The surface that this 66-residue minibinder covered on the KaiC domain of the Synechocystis circadian clock protein KaiC3 was a stretch of exposed strands bordered by loops. Leucine and isoleucine side chains formed its nonpolar centre, with charged residues and a tyrosine-bearing turn around the edge. All structures and outcomes described here were computed predictions, and none was measured in an experiment.

Target sequence: IRITSGSEELDRMCGSGFFRDSIILVSGATGTGKTLMVTEFMDGGVANGERCLVFAFEESREQLIRNATGWGVDFKQMEKEGKLKVVCRYPETTNLENHLIMMKDIIQEFKPNRVAVDSLSALERVSTLKSFREFIIGLTSFIKQQEIGGLFTSTTPNLLGGASITDAHISTITDSIILLRYVEMYGEMRRGITVLKMRGSMHDKDIREFSIDHQGMHIGKPFRNVTGILAGT

Starting binder: GIQMDREEFKEFLSQFSDKDVLDAEKFDDDIAVYQIALPQENGPPQYYFLIVDGDDYTAQRLEEPQ

In silico complex, binder last:
């Protein structure tokens, strides 16, 4: 069973959306559109009659609602109708074990079809590698056991400091990895999106340019490939 | 992108030096991503986006879409 990512173009890149009970990692630098992807994932779920839940550890509730509204998604109305629940917490208020207990309780009470966490990086910053890894394993096991689609965001490291996600080995326990990154071309920085991993489905790893506006994310055609990459062959 | 076997990928990499690598990201032991700018004598660099996924290797030369 496939579920929409909230973006028709991304669904095509994945072969026809995500698997219903999958864990999706959205990785990218600040400003590349990770929270927008969360917003579209929630919107796609609600539009298909699902109950959606967001755990936000980066931004206040008001900021998150304001951002969604700026992309054409009315989180406030969705909550009023009982279709969306937004839970905002400061990561520093307790340890990861207590965050996990709270999250499991809310998931069991609300009974969502989709859960997003924005962001894993915020939780990682206030934890040890071991406790963070245990948190991720605990959360993903719980979500998969309940056949919930999970979408987690994480900030990619800076050019020289890219250790944290790889140290926790998060990518090995996820079913899909979406990479958002800036791509340098001809003196310009452009936003690119690619599907690095899609367990159980064929996918095209070509990076595509995308833009963000008041209507959300717009994924373009792939950057064109040139036949004969190997010169003289 | 163009998918390559290990030997094709080694030959492809022989065109670049470490200084041509703009960025590298590693997601686990199995997945790595590279962006490369190969200087040209005349004109702008040739840009490449590479993905290594276990024994699967893909390269995409970045050009404006049609």
């Amino acid at each position: 069973i496939r579920i929409t990512s909230g973006s028709e173009e991304l669904d095509r890149m994945c072969g026809s959306g995500f698997f219903r009970d999958s864990i999706i990692l959205v990785s990218g630098a600040t400003g590349t559109g990770k929270t927008l992807m969360v917003t579209e994932f929630m919107d796609g779920g609600v539009a298909n009659g699902e109950r959606c839940l967001v755990f936000a550890f980066e931004e206040s509730r008001e900021q998150l609602i304001r951002n969604a509204t700026g992309w054409g998604v009315d989180f406030k109305q969705m909550e009023k109708e009982g279709k969306l629940k937004v839970v905002c917490r400061y990561p520093e208020t307790t340890n990861l074990e207590n965050h996990l207990i709270m999250m499991k309780d809310i998931i069991q009470e609300f009974k969502p079809n989709r859960v997003a966490v924005d962001s894993l990086s915020a939780l990682e910053r206030v934890s040890t590698l071991k406790s963070f890894r245990e948190f991720i394993i605990g959360l993903t096991s719980f979500i998969k056991q309940q056949e919930i689609g999970g979408l987690f965001t994480s900030t990619t490291p800076n050019l020289l400091g890219g250790a944290s996600i790889t140290d926790a080995h998060i990518s090995t326990i996820t079913d899909s990895i979406i990479l958002l990154r800036y791509v340098e071309m001809y003196g310009e920085m452009r936003r690119g999106i690619t599907v690095l991993k899609m367990r159980g489905s064929m996918h095209d790893k070509d990076i595509r340019e995308f833009s963000i506006d008041h209507q959300g994310m717009h994924i373009g055609k792939p950057f064109r490939n040139v036949t004969g990459i190997l010169a003289g062959t | 992108g163009i998918q390559m076997d290990r030997e094709e990928f080694k030959e492809f990499l022989s065109q670049f030096s470490d200084k041509d690598v703009l960025d590298a990201e590693k997601f686990d032991d199995d997945i790595a991503v590279y962006q490369i700018a190969l200087p040209q004598e005349n004109g702008p660099p040739q840009y490449y986006f590479l993905i290594v996924d276990g024994d699967d290797y893909t390269a995409q030369r970045l050009e404006e879409p049609q």

Each candidate was made from the working design, the best one up to that point. Abbreviated residues, such as Leu196, belong to the target unless marked as the binder's, and residues spelled out with a number belong to the binder.

## Candidate 1: positions 2 and 31

The first replacements were isoleucine 2 to valine and isoleucine 31 to leucine. Isoleucine 2, in the first strand, had rested on Ile229, while isoleucine 31, in the third, had grazed Ile177 and Lys197.

Predicted affinity rose slightly, and both replacements were kept. The valine met Leu230 as well as Ile229, whereas the leucine stayed peripheral. A better nonpolar fit at position 2 was plausible, but neither change was tested alone.

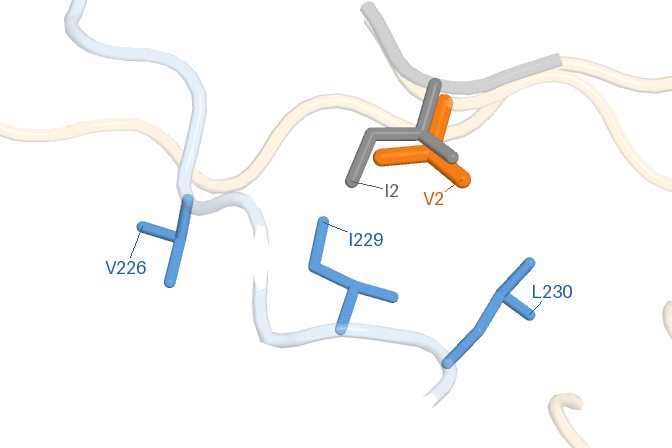
Isoleucine 2 to valine beside Val226, Ile229 and Leu230, with the old side chain gray, the new one orange and target residues blue. Throughout, dashed lines are the polar contacts of just the one model drawn; the text follows the consensus of the predictions, so the two can differ.

## Candidate 2: positions 2, 31 and 60

Two reversals, valine 2 to isoleucine and leucine 31 to isoleucine, accompanied glutamine 60 to tyrosine. From the fifth strand, the glutamine had lain against Asp206 and hydrogen-bonded to the backbone of Ile207 and Phe223.

Computed binding went down, so the working design stood. The tyrosine bonded to the Lys205 backbone instead and touched Asp206 and Arg224. Losing glutamine's amide, a compact donor and acceptor, probably mattered, although the reversals may have contributed.

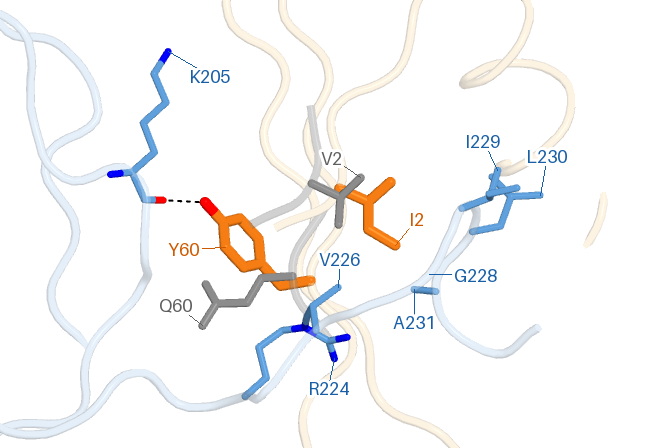
Glutamine 60 to tyrosine and valine 2 to isoleucine, with Lys205, Arg224, Ile229 and Leu230.

## Candidate 3: positions 1, 33 and 35

This candidate changed glycine 1 to alanine, valine 33 to alanine and glutamine 35 to leucine. The glycine's backbone had bonded to Asp206 and Asn225. In the third strand, the valine had covered Leu179 and Leu196, and the glutamine had touched Val183 and bonded to the Glu184 backbone.

The set was predicted to be slightly harmful and was dropped. Alanine 33 hardly reached the target's leucines, and leucine 35 met Arg181 and Val183 without the hydrogen bond. Thinner packing at the centre was a likely cost.

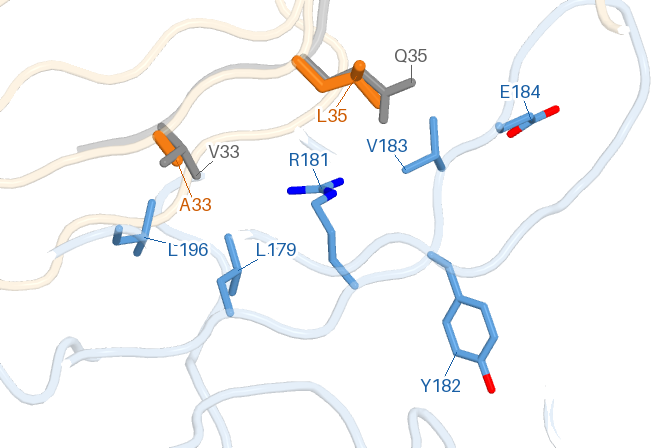
Glutamine 35 to leucine and valine 33 to alanine, with Leu179, Val183, Glu184 and Leu196.

## Candidate 4: position 25

The only replacement was glutamate 25 to aspartate, in the second strand. The glutamate had touched Thr156 and formed a salt bridge with Arg181.

Predicted affinity held about level, and the change was not adopted. Aspartate preserved both interactions, suggesting that a shorter acid could serve equally well here.

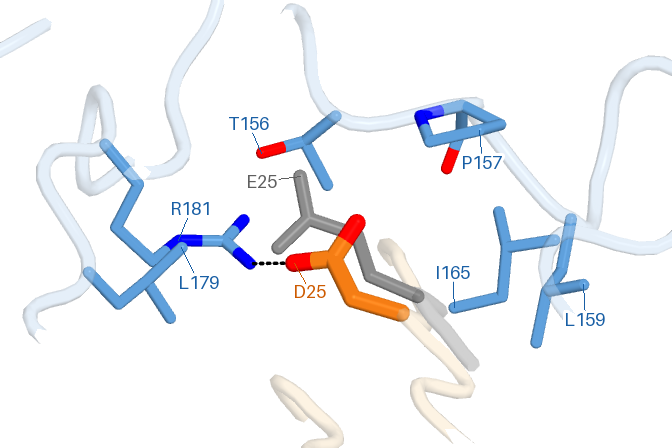
Glutamate 25 to aspartate near Thr156 and Arg181.

## Candidate 5: positions 15, 23 and 35

Glutamine 15 to arginine and aspartate 23 to alanine joined glutamine 35 to leucine. Glutamine 15, in the helix, had brushed Thr233, aspartate 23 in the second strand had paired with Arg181, and glutamine 35 had held the Glu184 backbone.

Together they were predicted to be harmless, though no improvement, and were set aside. The arginine bonded to the Ile229 backbone, while the salt bridge and the Glu184 bond disappeared. Gains and losses may have cancelled, or each may have been small.

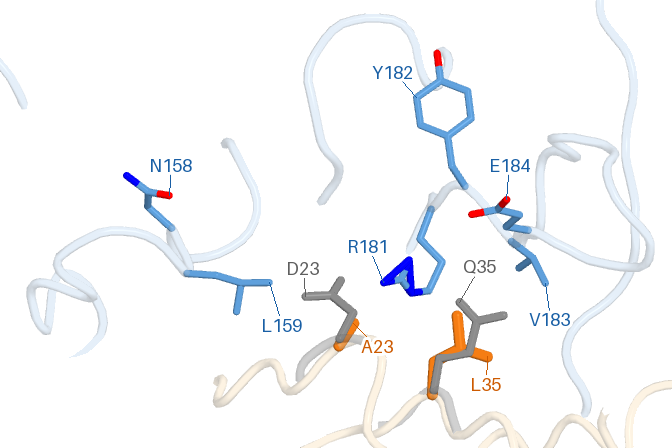
Glutamine 35 to leucine and aspartate 23 to alanine, with Arg181, Val183 and Glu184.

## Candidate 6: positions 15, 23 and 64

Glutamine 15 to arginine and aspartate 23 to alanine returned, now with glutamate 64 to proline. In the binder's tail, the glutamate had formed a salt bridge with Arg190 but also sat near the negatively charged Glu209.

Computed binding went up slightly, and all three entered the working design. The proline lay against Tyr186, the arginine reached Ile229 and Gly232, and the alanine only grazed Arg181. Relief of charge repulsion, along with new packing, may have outweighed the lost salt bridges.

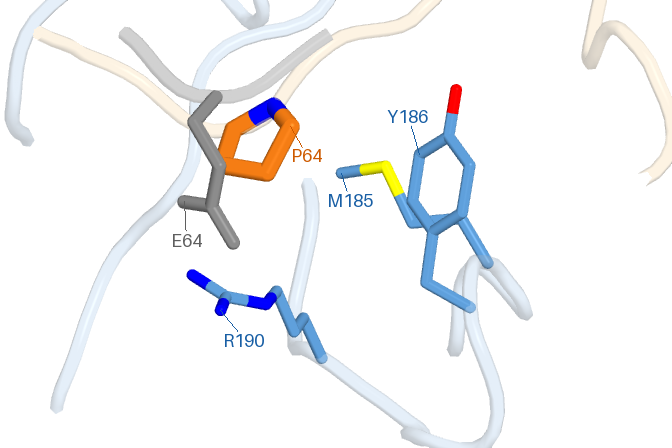
Glutamate 64 to proline beside Met185, Tyr186 and Arg190.

## Candidate 7: positions 15 and 27

Next came arginine 15 to serine and phenylalanine 27 to serine. The arginine had contacted Ile229 and Gly232. The phenylalanine, in the second strand, had nestled against Thr156, Pro157 and Leu196, with its backbone bonded to Ser171.

Predicted affinity fell sharply, and the pair was discarded. The binder could not be placed reliably, so no new contacts could be read. Because earlier designs had managed without arginine 15, suspicion fell mainly on swapping a large nonpolar ring for a small polar group.

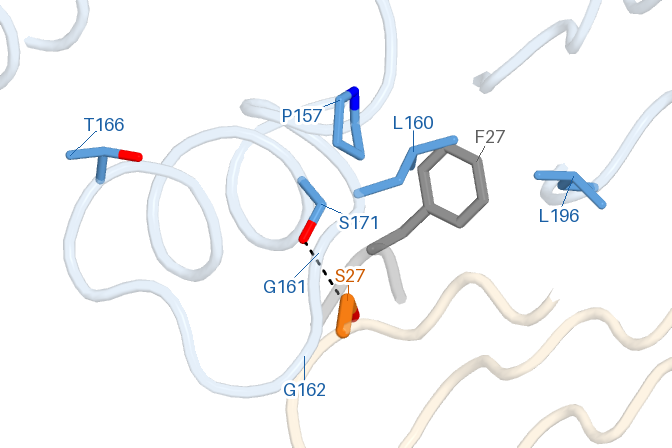
Phenylalanine 27 to serine, with Pro157, Ser171 and Leu196.

## Candidate 8: positions 33 and 49

Valine 33 to methionine was paired with phenylalanine 49 to serine. The valine had sat on Leu179 and Leu196, and the fourth-strand phenylalanine had spanned Leu179, Arg181, Thr194 and Ile207.

The pair was predicted to be harmful and was not kept. Serine retained only Ile207, while methionine spread across the ring's former partners. A flexible chain apparently could not substitute for a broad aromatic face, though methionine may have carried its own cost.

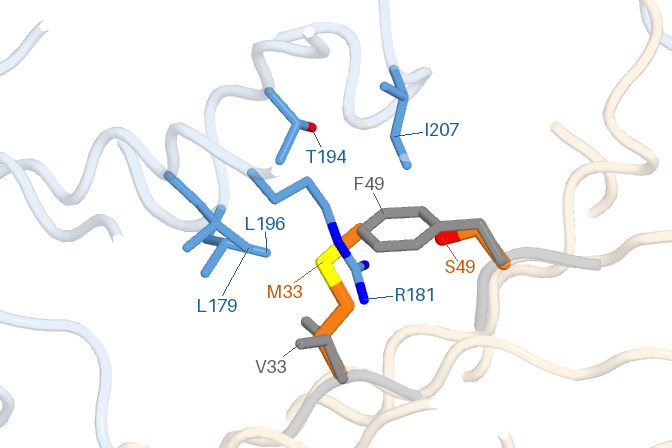
Valine 33 to methionine and phenylalanine 49 to serine, with Leu179, Thr194, Leu196 and Ile207.

## Candidate 9: positions 4 and 48

The replacements were methionine 4 to tryptophan in the first strand and tyrosine 48 to histidine in the fourth. The old residues had leaned on Leu230 and Ile229, respectively.

Computed binding went down, leaving the working design unchanged. Tryptophan met Ile229 and histidine bonded to that residue's backbone, but binder positions 2, 4 and 8 all lost Leu230. Poorer cover of this nonpolar loop was a possible cause.

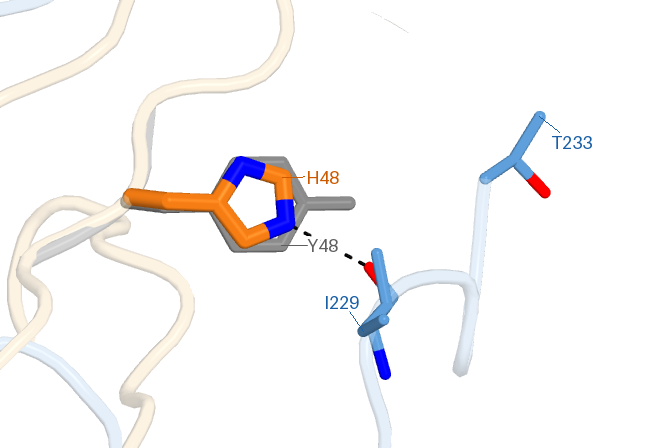
Tyrosine 48 to histidine near Ile229 and Thr233.

## Candidate 10: positions 12, 35 and 63

This set comprised phenylalanine 12 to tryptophan, glutamine 35 to methionine and glutamate 63 to aspartate. The helix phenylalanine had skimmed Ile229, and the glutamine had contacted Arg181, Val183 and Glu184. The tail glutamate had bonded to Tyr186 and, backbone to backbone, to Arg224.

Predicted affinity scarcely moved, and none was retained. Tryptophan rested on Ile229, methionine on Arg181 and aspartate on Arg224, without the former hydrogen bonds. Those bonds were perhaps worth little, or were offset by packing.

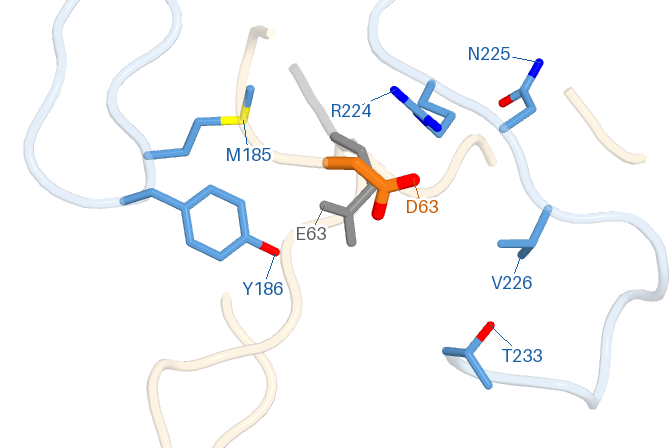
Glutamate 63 to aspartate, with Tyr186, Arg224 and Val226.

## Candidate 11: position 64

Proline 64 to tyrosine was tried alone. The proline had touched only Tyr186.

Computed binding went up, and the tyrosine joined the working design. It lay against Met185, Tyr186 and Arg190 and hydrogen-bonded to Glu188 and the Met185 backbone. The gain belonged to this replacement, probably because a ring tipped with a hydroxyl suited a turn offering both nonpolar surface and polar partners.

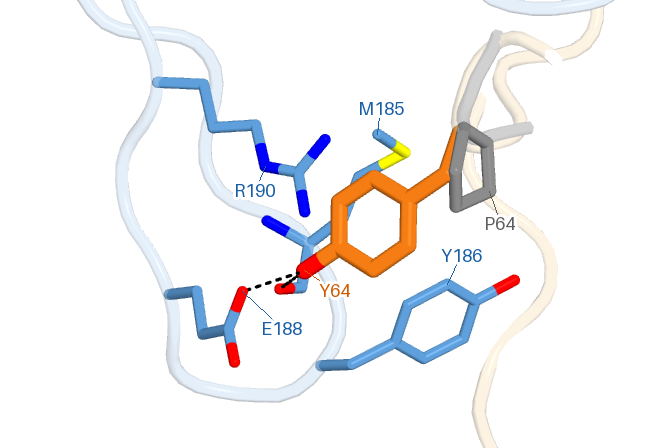
Proline 64 to tyrosine among Met185, Tyr186, Glu188 and Arg190.

## Candidate 12: positions 1, 46 and 64

Glycine 1 to alanine and glutamine 46 to arginine came with tyrosine 64 to proline. The glycine had bonded to Asp206, the fourth-strand glutamine had lacked a lasting partner, and the tyrosine had engaged the turn around Tyr186.

Predicted affinity stayed about the same, and the working design remained. Proline kept only Tyr186, alanine added Lys205 and Asn225, and arginine bonded to the Gly232 backbone. These additions may have made up for the missing tyrosine.

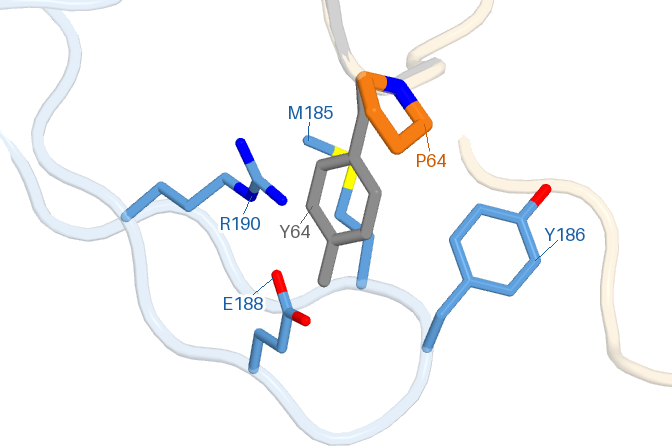
Tyrosine 64 to proline, with Met185, Tyr186, Glu188 and Arg190.

## Candidate 13: positions 1, 3 and 46

Glycine 1 to alanine and glutamine 46 to arginine were repeated alongside glutamine 3 to glutamate. Of the old residues, only the glycine had held a steady contact, with Asp206.

Computed binding was essentially unchanged, and nothing was carried forward. Alanine again added Lys205 and Asn225, while the new charges made only glancing contact. As in candidate 12, aspartate 53 lost its salt bridge to Lys205. With no gain here, the contacts did not fully explain why removing tyrosine 64 had been tolerated.

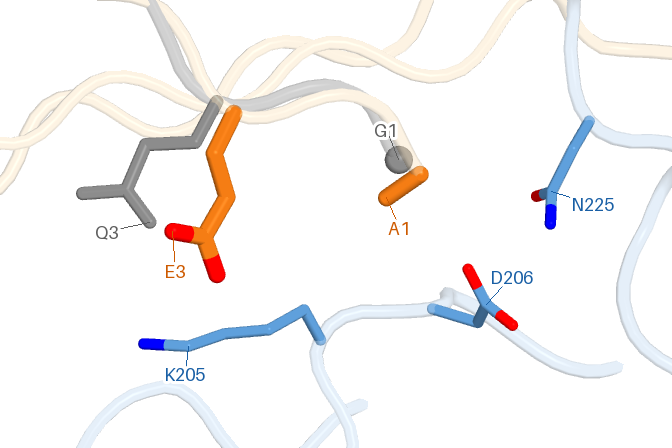
Glycine 1 to alanine and glutamine 3 to glutamate near Lys205, Asp206 and Asn225.

## Candidate 14: positions 60, 61 and 66

This candidate changed glutamine 60 to histidine, arginine 61 to isoleucine and glutamine 66 to tyrosine. Glutamine 60 had held the backbone of Ile207 and Phe223, while the other two had made faint contacts around Arg224.

Predicted affinity fell, and the set was rejected. The binder shifted on the target, with histidine bonding to the Lys205 backbone, isoleucine reaching Val226 and tyrosine settling by Arg181 and Thr194. These contacts seemingly failed to repay the hydrogen bonds lost at binder positions 1, 28, 35 and 60.

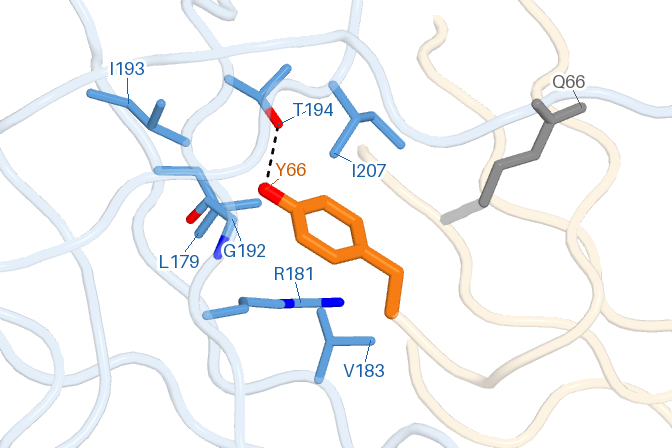
Glutamine 66 to tyrosine near Arg181, Val183, Thr194 and Ile207, with the old binder laid onto the new pose.

## Candidate 15: position 2

Valine 2 to threonine put a hydroxyl on a side chain that had rested against Leu230.

The replacement was predicted to be harmless but offered no gain, so valine stayed. Threonine touched Ile229 and Leu230, suggesting that a similar branched shape was sufficient at this edge.

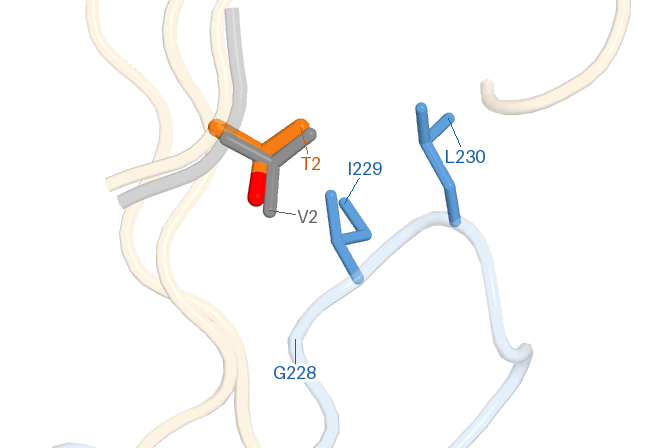
Valine 2 to threonine beside Ile229 and Leu230.

## Candidate 16: positions 1, 12 and 25

The replacements were glycine 1 to glutamine, phenylalanine 12 to methionine and glutamate 25 to methionine. The glycine had bonded to Asp206, the phenylalanine had no regular partner, and the glutamate by now only brushed Asn158 and Leu179.

Computed binding went down, and all three were dropped. Glutamine 1 bonded to Arg224 instead, methionine 12 stayed off the target, and methionine 25 covered Thr156, Pro157, Leu179 and Arg181. Removing an acid near Arg181 or disturbing the binder's own packing could have hurt, but the contacts did not settle the cause.

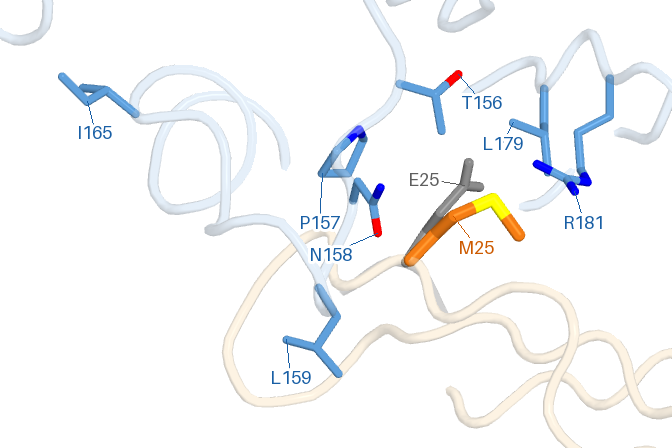
Glutamate 25 to methionine, with Thr156, Pro157, Leu179 and Arg181.

## The resulting design

The best design overall was candidate 11: GVQMDREEFKEFLSRFSDKDVLAAEKFDDDLAVYQIALPQENGPPQYYFLIVDGDDYTAQRLEYPQ

It carried isoleucine 2 to valine, glutamine 15 to arginine, aspartate 23 to alanine, isoleucine 31 to leucine and glutamate 64 to tyrosine. Its predicted affinity had risen far above that of the starting binder, although confidence in the modelled interface was only moderate.

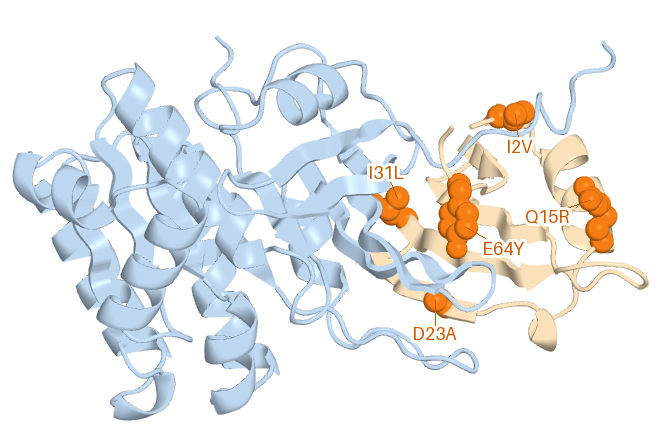
The final complex, with the target pale blue, the binder pale orange and side chains that differ from the start as orange spheres.

The predictions favored nonpolar cover for the target's central strands, with the binder's Phe27 and Val33 over Leu179 and Leu196, and the binder's Phe49 over Thr194 and Ile207. At the rim, they favored glutamine at binder position 60 for hydrogen bonds to the target backbone, and tyrosine at position 64 against the Tyr186 turn, the only gain traced to a single replacement. Position 2 accepted small branched side chains, position 25 accepted either acid, and position 35 was fairly tolerant.

The warnings all came from combined replacements and were therefore less certain. The predictions argued against rings at position 60, against tryptophan 4 together with histidine 48, and above all against small side chains at positions 27, 33 and 49, where the binder covered the target's nonpolar centre.